# Mutating a nanobody against a DUF2513 protein

The target was a DUF2513 domain-containing protein from Orrella dioscoreae, or possibly one domain of it. Its site combined a hydrophobic patch, formed mainly by helices, with an acidic stretch toward the C terminus.

Target sequence: MQREFDLVVTILGGLRDAPAAWLSTAEVVAAVQHPGADAISEERVLHHLHIMEDAGLVTRMDAVVDTRWRLTWTGYDTLDGDEDDDADV

Starting nanobody: QVQLVESGGGLVQAGGSLRLSCAASGSTDGVLKEGWYRQAPGKQRELVATIFVTGSLSYADSVKGRFTISRDNAKNTVYLQMNSLKPEDTAVYYCRHVHWEDHRVTTYWGQGTQVTVSS

Structure prediction before any mutation:
């Protein structure tokens, strides 16, 4: 079962669709929960955020109060493809 | 780990149709996007069509309305249906996959299949 991959895709979608440019870790955790599905722990979400940062899909900003996350260009491109949006030939 | 094999290329008259296939073998988990690129002699490789993990599709402007990308999950195969072909569609067509594997984003390419459209 590819539950780890599903979580990566869900985090990407949550950050892409968020109303704010940056989300706190707690806001990312909230964004990835689905009604009627198993709850996903903050520990698992944070673990994957760090892996995805290492892979260049997300980036963080450490503020005094909290850590905030957003997609990189590569992160956006993974779901929707920025290379397609500027289809200048 | 992943091997991509294109097929379905060939010689066709302008206005004709071809269907390209890209069969993936090996580890097929974690596909983030898959698609088709093409390269004519002496030109840069260009994006033709993409399927994203979300199910969204994208096409280059030059092929919109003529080409259709689709996927058969049971066969791990992506298709490019090419209709109303023009001589300017002549190129080597490459299949590309982007995977999430081993905590990395990895890109795979096929070896390409030649499409030649004669007038």

Residues are numbered sequentially along each chain, not by an antibody scheme. All structures and binding effects here are a prediction model's presumably sensible estimates, and none was measured.

Initially, the binder's L32 (CDR1), V53 (CDR2) and W100 (CDR3) surrounded target F5, while binder K33 paired with target D77. Each round mutated the parent, meaning the best design up to that point.

## Round 1: V31->I + L32->F

Both mutations enlarged CDR1 residues: V31, which grazed target F5, and L32, which rested on F5 and T78. Predicted binding was weaker, and the parent was kept. The variant could not be placed reliably, so its contacts offered no explanation.

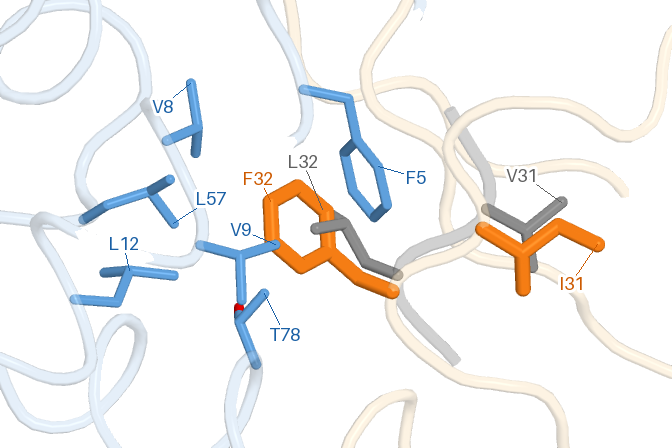
L32->F and V31->I near target F5 and T78, with old side chains gray, new ones orange and target residues blue. These views use one predicted model apiece and draw its polar contacts as dashes; only those that persist from model to model count as bonds in the text.

## Round 2: V53->D + W100->I

Aspartate replaced V53, which lay against target F5 and V9, and isoleucine replaced W100, which covered target F5, V8, I51, M52, A55 and L57. The modelled interaction got much weaker. No dependable structure emerged, but adding a charge and removing a broad ring probably both suited this hydrophobic patch poorly.

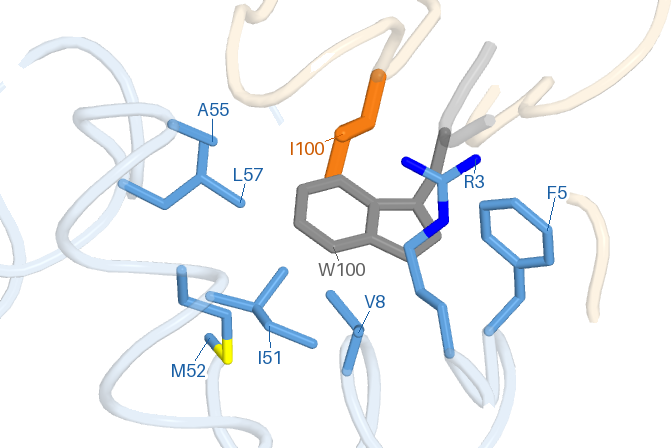
W100->I beside target F5, V8, I51 and L57.

## Round 3: G30->V + R96->K

Binder G30 only brushed target F5, as binder R96 did target E83. Changing them to valine and lysine was predicted to be strongly deleterious. The binding geometry became uncertain, and such faint original contacts did not account for the loss.

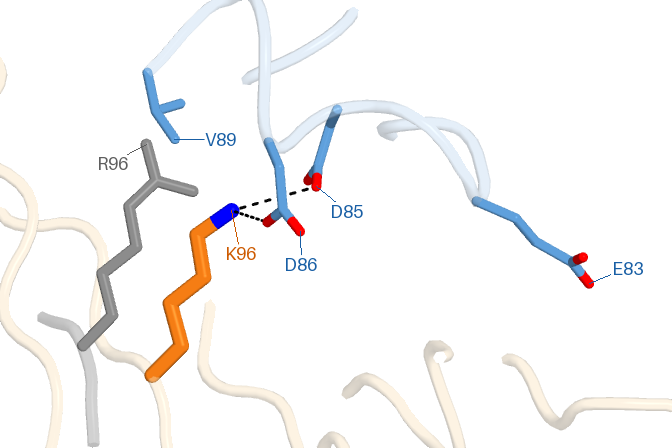
R96->K near target E83, D85 and D86.

## Round 4: L32->F + F52->L

This pair swapped the side chains of L32, on target F5 and T78, and F52, which lay along target L79, D80 and G81. The variant was expected to be a weaker binder. Its placement was unclear, though leucine may have covered that stretch less well than a flat ring.

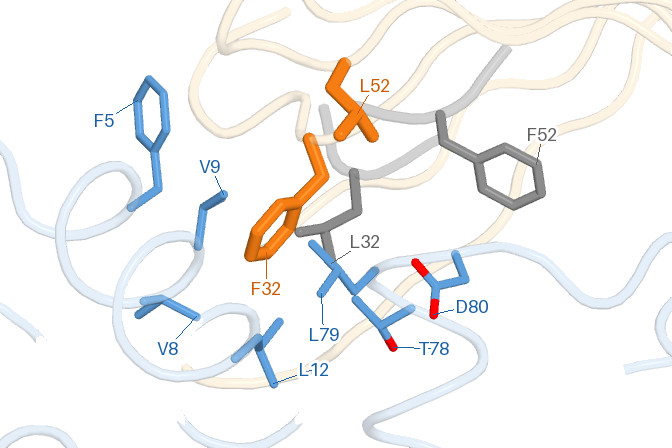
L32->F and F52->L with target F5, T78, L79 and D80.

## Round 5: F52->L + S58->Y

In CDR2, leucine again replaced the ring on target L79 to G81, while tyrosine replaced S58, which had no stable partner. Predicted binding was weaker, with no trustworthy arrangement of the complex. F52->L was a suspect shared with round 4, but neither round isolated it.

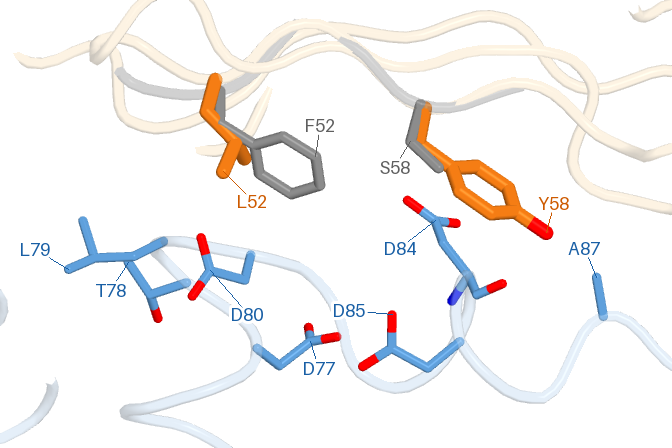
F52->L and S58->Y, overlaid on the parent's pose, near target L79, D80 and D85.

## Round 6: K33->Y + F52->Q

Binder K33 formed a salt bridge with target D77 and hydrogen-bonded to its backbone, while F52 covered nearby target L79 to G81. With tyrosine and glutamine in their places, the modelled interaction got far weaker. New contacts could not be assigned; losing both a charge pair and an aromatic surface was a plausible cause.

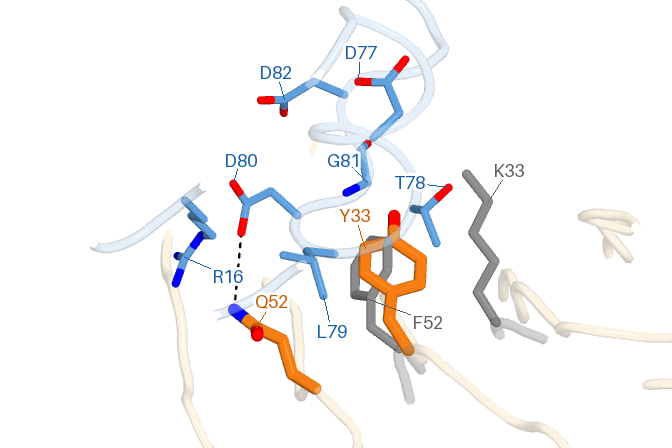
K33->Y and F52->Q beside target D77, L79 and D80.

## Round 7: D29->E + G30->S + L32->V

In CDR1, D29 and G30, which skimmed target Q2 and F5 respectively, grew larger, while L32, on target F5 and T78, shrank. The combination was predicted to be highly deleterious. The complex was poorly defined, but valine may have been too short to fill leucine's space.

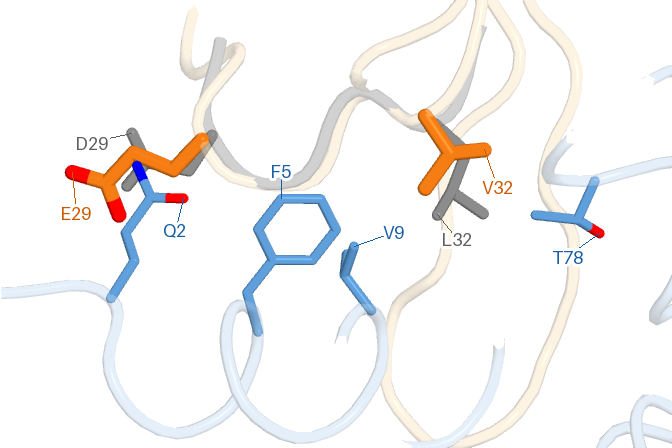
L32->V and D29->E, superimposed on the parent's pose, with target Q2, F5 and T78.

## Round 8: G30->I + L32->M + V105->M

Isoleucine replaced G30 at the edge of target F5. Methionines replaced L32, on target F5 and T78, and V105, on target L57. A much weaker binder was expected, and its orientation was unresolved. All the new side chains were hydrophobic, suggesting that shape mattered as well.

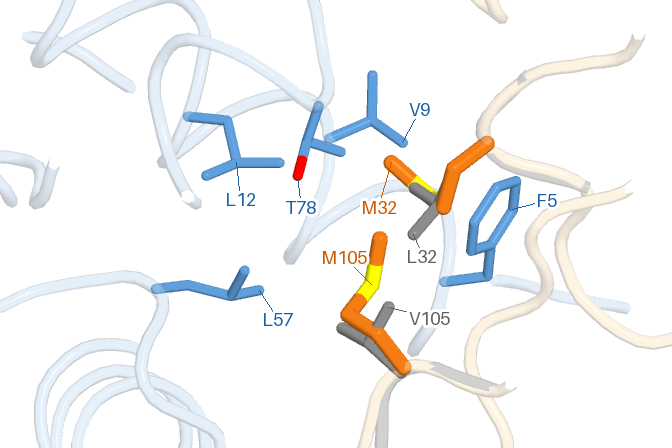
L32->M and V105->M, laid onto the parent's pose, near target F5, L57 and T78.

## Round 9: K33->R + V53->I

These conservative mutations enlarged K33, the partner of target D77, and V53, which touched target F5 and V9. Predicted binding was weaker. No reliable structure showed why, although the preserved charge and hydrophobicity pointed toward a problem of fit.

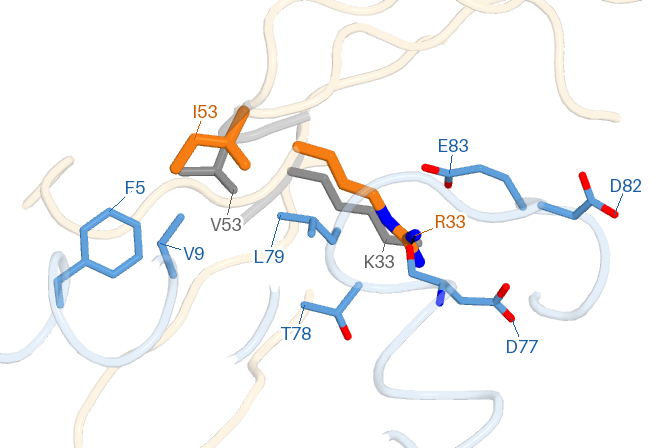
K33->R and V53->I beside target F5, V9 and D77.

## Round 10: K33->R + W100->F

Arginine again replaced the lysine at target D77, and a smaller ring replaced W100 on the patch around target F5 and I51. The pair was predicted to be deleterious, so the starting design remained the parent. The contacts were uncertain; either altered salt-bridge geometry or reduced coverage could have contributed.

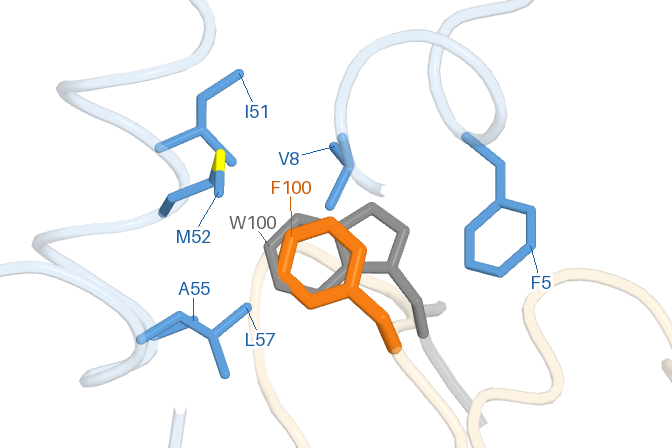
W100->F among target F5, I51, M52 and L57.

## Round 11: G30->S + V31->I + T54->R

G30 and V31, both in marginal contact with target F5, were enlarged, and T54, resting on target L79, became arginine. The modelled interaction got stronger, and this variant became the parent.

Binder R54 kept the L79 contact and added salt bridges to target D17 and D80. S30 now packed against target F5, whereas I31 still only grazed it. Arginine can lay its aliphatic stem on a leucine while its charged tip reaches carboxylates, which may explain part of the gain, but the three mutations were not separated.

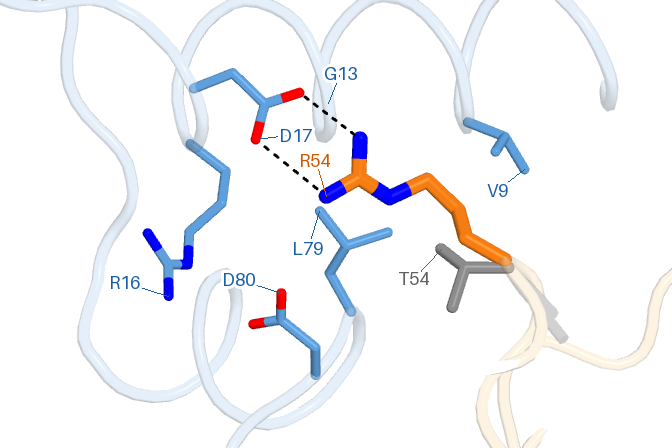
T54->R with target D17, L79 and D80.

## Round 12: S30->Y + L32->V

The new S30, against target F5, became tyrosine, and L32, on target F5 and T78, became valine. Predicted binding was far weaker than the parent's. No clear pose emerged; tyrosine may have crowded the site, or valine may have left a gap, as suspected in round 7.

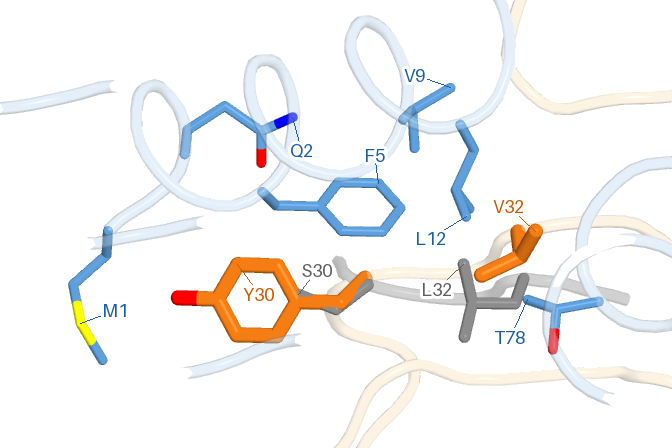
L32->V and S30->Y near target Q2, F5 and T78.

## Round 13: R54->T + W100->F

R54, which bridged target D17 and D80 and leaned on L79, reverted to threonine. W100, on the hydrophobic patch, became phenylalanine. This variant was expected to be a weaker binder. T54 made only glancing contact with target R16 and L79, while F100 retained the patch except for target M52. Both the missing salt bridges and the smaller ring were plausible costs.

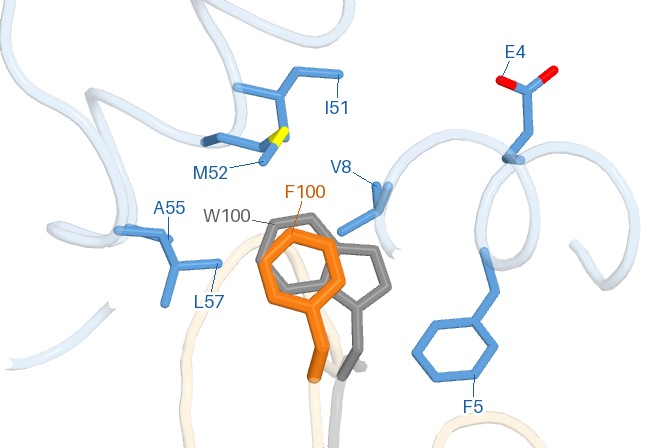
W100->F beside target F5, V8, I51 and M52.

## Round 14: F52->Y + R96->W + R104->Q

F52, along target L79 to G81, gained a hydroxyl. Two CDR3 arginines lost their charge: R96, by now paired with target D86, and R104, which brushed target A55. The modelled interaction got much weaker, leaving the geometry undetermined. Removing positive charge near the acidic tail may have contributed.

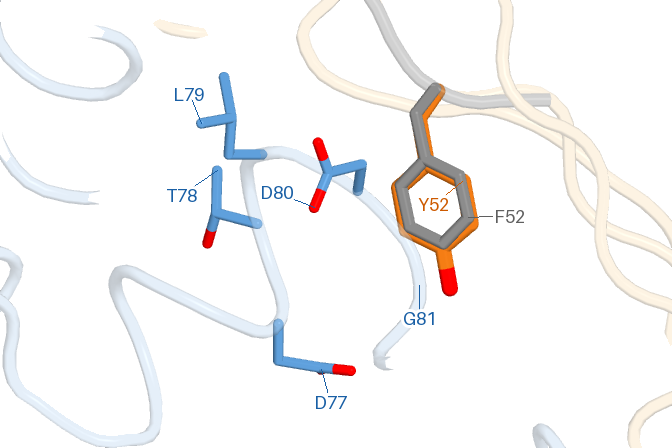
F52->Y alongside target L79, D80 and G81.

## Round 15: F52->R + R96->K + W100->N

Polar residues replaced F52, on target L79 to G81, and W100, on the hydrophobic patch. Lysine replaced R96, the partner of target D86. Together they were predicted to be severely deleterious. The binder had no convincing placement, probably reflecting the loss of two aromatic packing surfaces.

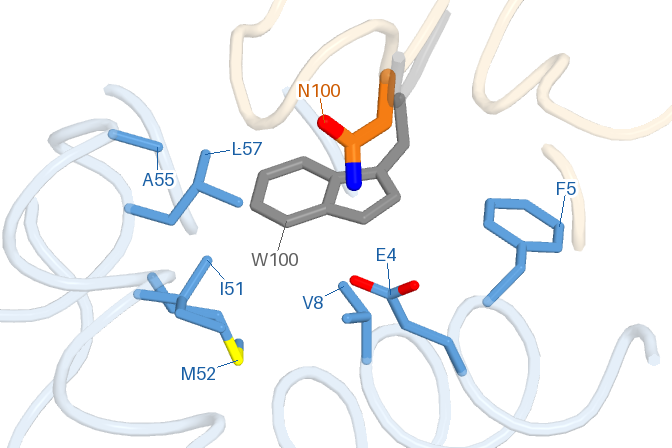
W100->N, overlaid on the parent's pose, with target F5, I51 and L57.

## Round 16: L32->F + S58->K

Phenylalanine replaced L32 on target F5 and T78, and lysine replaced S58, which in this parent hydrogen-bonded to target D82. Predicted binding was stronger, and both mutations were carried forward.

F32 kept leucine's contacts and also reached target V8 and L12, while K58 formed a salt bridge with D82. Binder W100 lost contact with target M52. Fuller packing and the new charge pair probably helped. However, L32->F had also appeared in the setbacks of rounds 1 and 4, so any benefit from it may have depended on the accompanying residues.

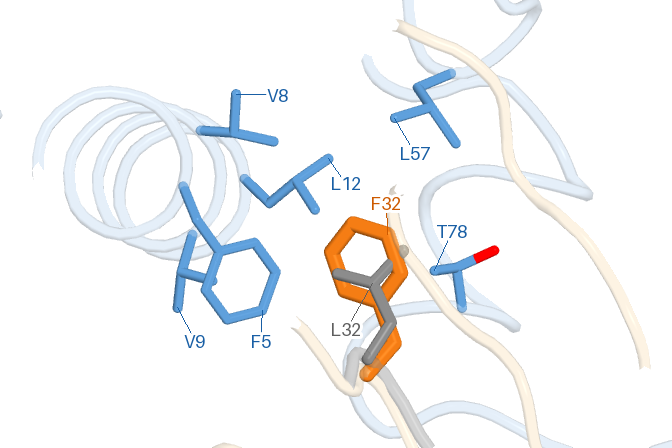
L32->F among target F5, V8, L12 and T78.

## Round 17: F52->K + R96->S

F52, on target L79 and D80, became lysine, and R96, which lay against target D86 in a salt bridge, became serine. The result was expected to be a far weaker binder.

The pose shifted. K52 touched target D80, hydrogen-bonded to its backbone and paired with D82, but S96 had no lasting contact. Binder R54 lost target D17, L79 and D80, although it and F32 gained interactions with target V9. The new contacts apparently could not make up for those lost.

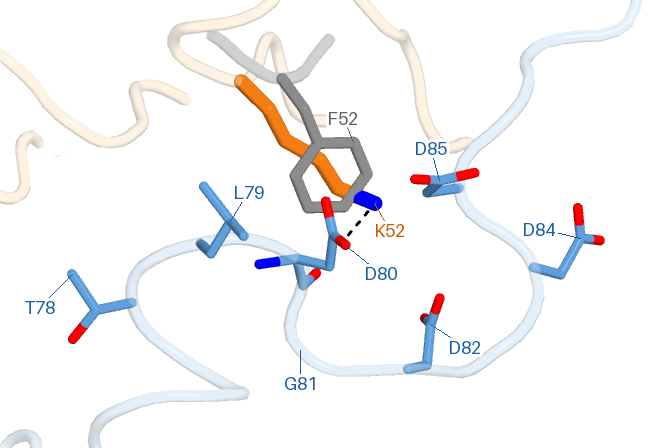
F52->K near target L79, D80 and D82.

## Round 18: S30->G + R54->T

Two positions reverted: S30, which sat on target F5, and R54, which touched target V9 and L79 and bridged D17 and D80. The modelled interaction got much weaker, and the parent stayed. G30 merely skimmed F5, as T54 did L79 and D80. This supported the value of S30 and R54 as a pair without revealing each one's share.

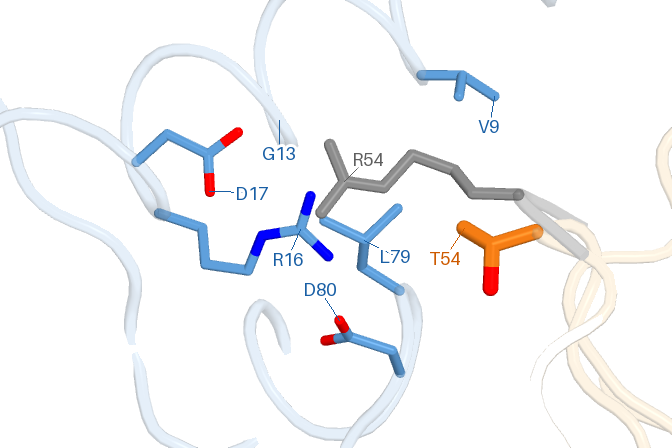
R54->T with target V9, D17, L79 and D80.

## Round 19: S56->K + T106->V

In CDR2, S56, lightly touching target D80, became lysine. In CDR3, T106, which had no consistent target contact, became valine. The pair was predicted to be beneficial and was kept. K56 packed against D80 and hydrogen-bonded to the backbone of target D80 and G81, while V106 remained without a partner. These contacts suggested a gain from lysine's reach, though an indirect effect of valine could not be excluded.

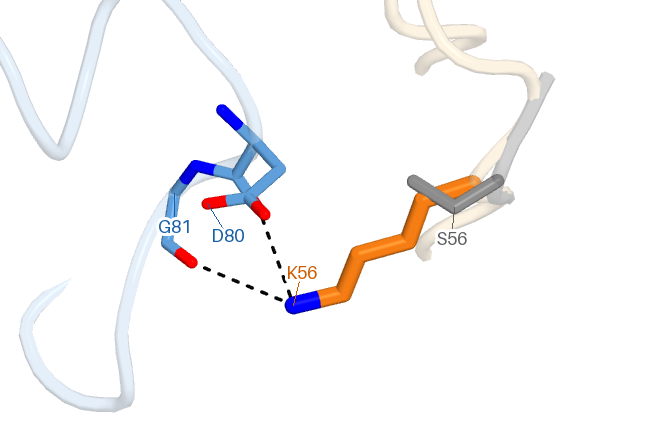
S56->K beside target D80 and G81.

## The resulting design

The best design came from round 19 and carried G30->S + V31->I + L32->F + T54->R + S56->K + S58->K + T106->V. Its predicted binding was far stronger than the starting nanobody's, and its interface was modelled with confidence. Binder K58 now paired with target D85 and hydrogen-bonded to the backbone of D82, while W100 and H103 hydrogen-bonded to target E4.

Final sequence: QVQLVESGGGLVQAGGSLRLSCAASGSTDSIFKEGWYRQAPGKQRELVATIFVRGKLKYADSVKGRFTISRDNAKNTVYLQMNSLKPEDTAVYYCRHVHWEDHRVVTYWGQGTQVTVSS

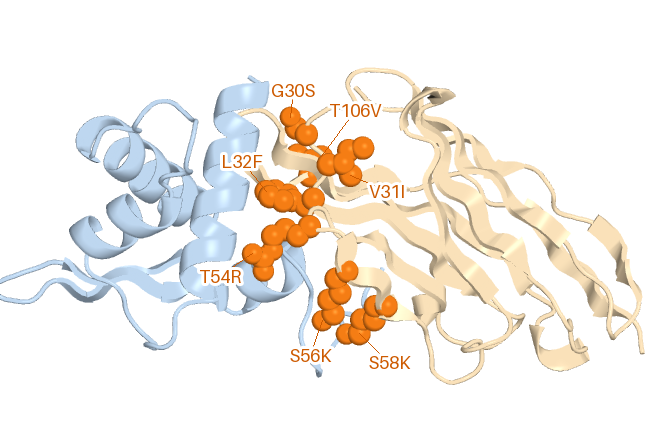
The final complex, with the target pale blue, the binder pale orange and side chains differing from the start as orange spheres.

## What this target wants from a binder

On the hydrophobic patch around target F5, the predictions favored aromatic F32 and W100, flanked by small S30, compact V53 and V105, and H103. They also favored keeping binder F52 along target L79 to G81.

Around that core, they favored long, positive side chains: binder K33 for target D77, R54 for D17 and D80, K56 for the D80 and G81 backbone, K58 for D82 and D85, and R96 for D86.

They disfavored variants that shrank binder position 32 or 100, put bulk at 30, placed an acid at 53, or replaced K33, F52 or R96, even conservatively. Because mutations always came in groups, these preferences remain inferences. Overall, added positive charge was favored where it reached the target's acidic stretch while leaving the aromatic packing and existing salt bridges in place.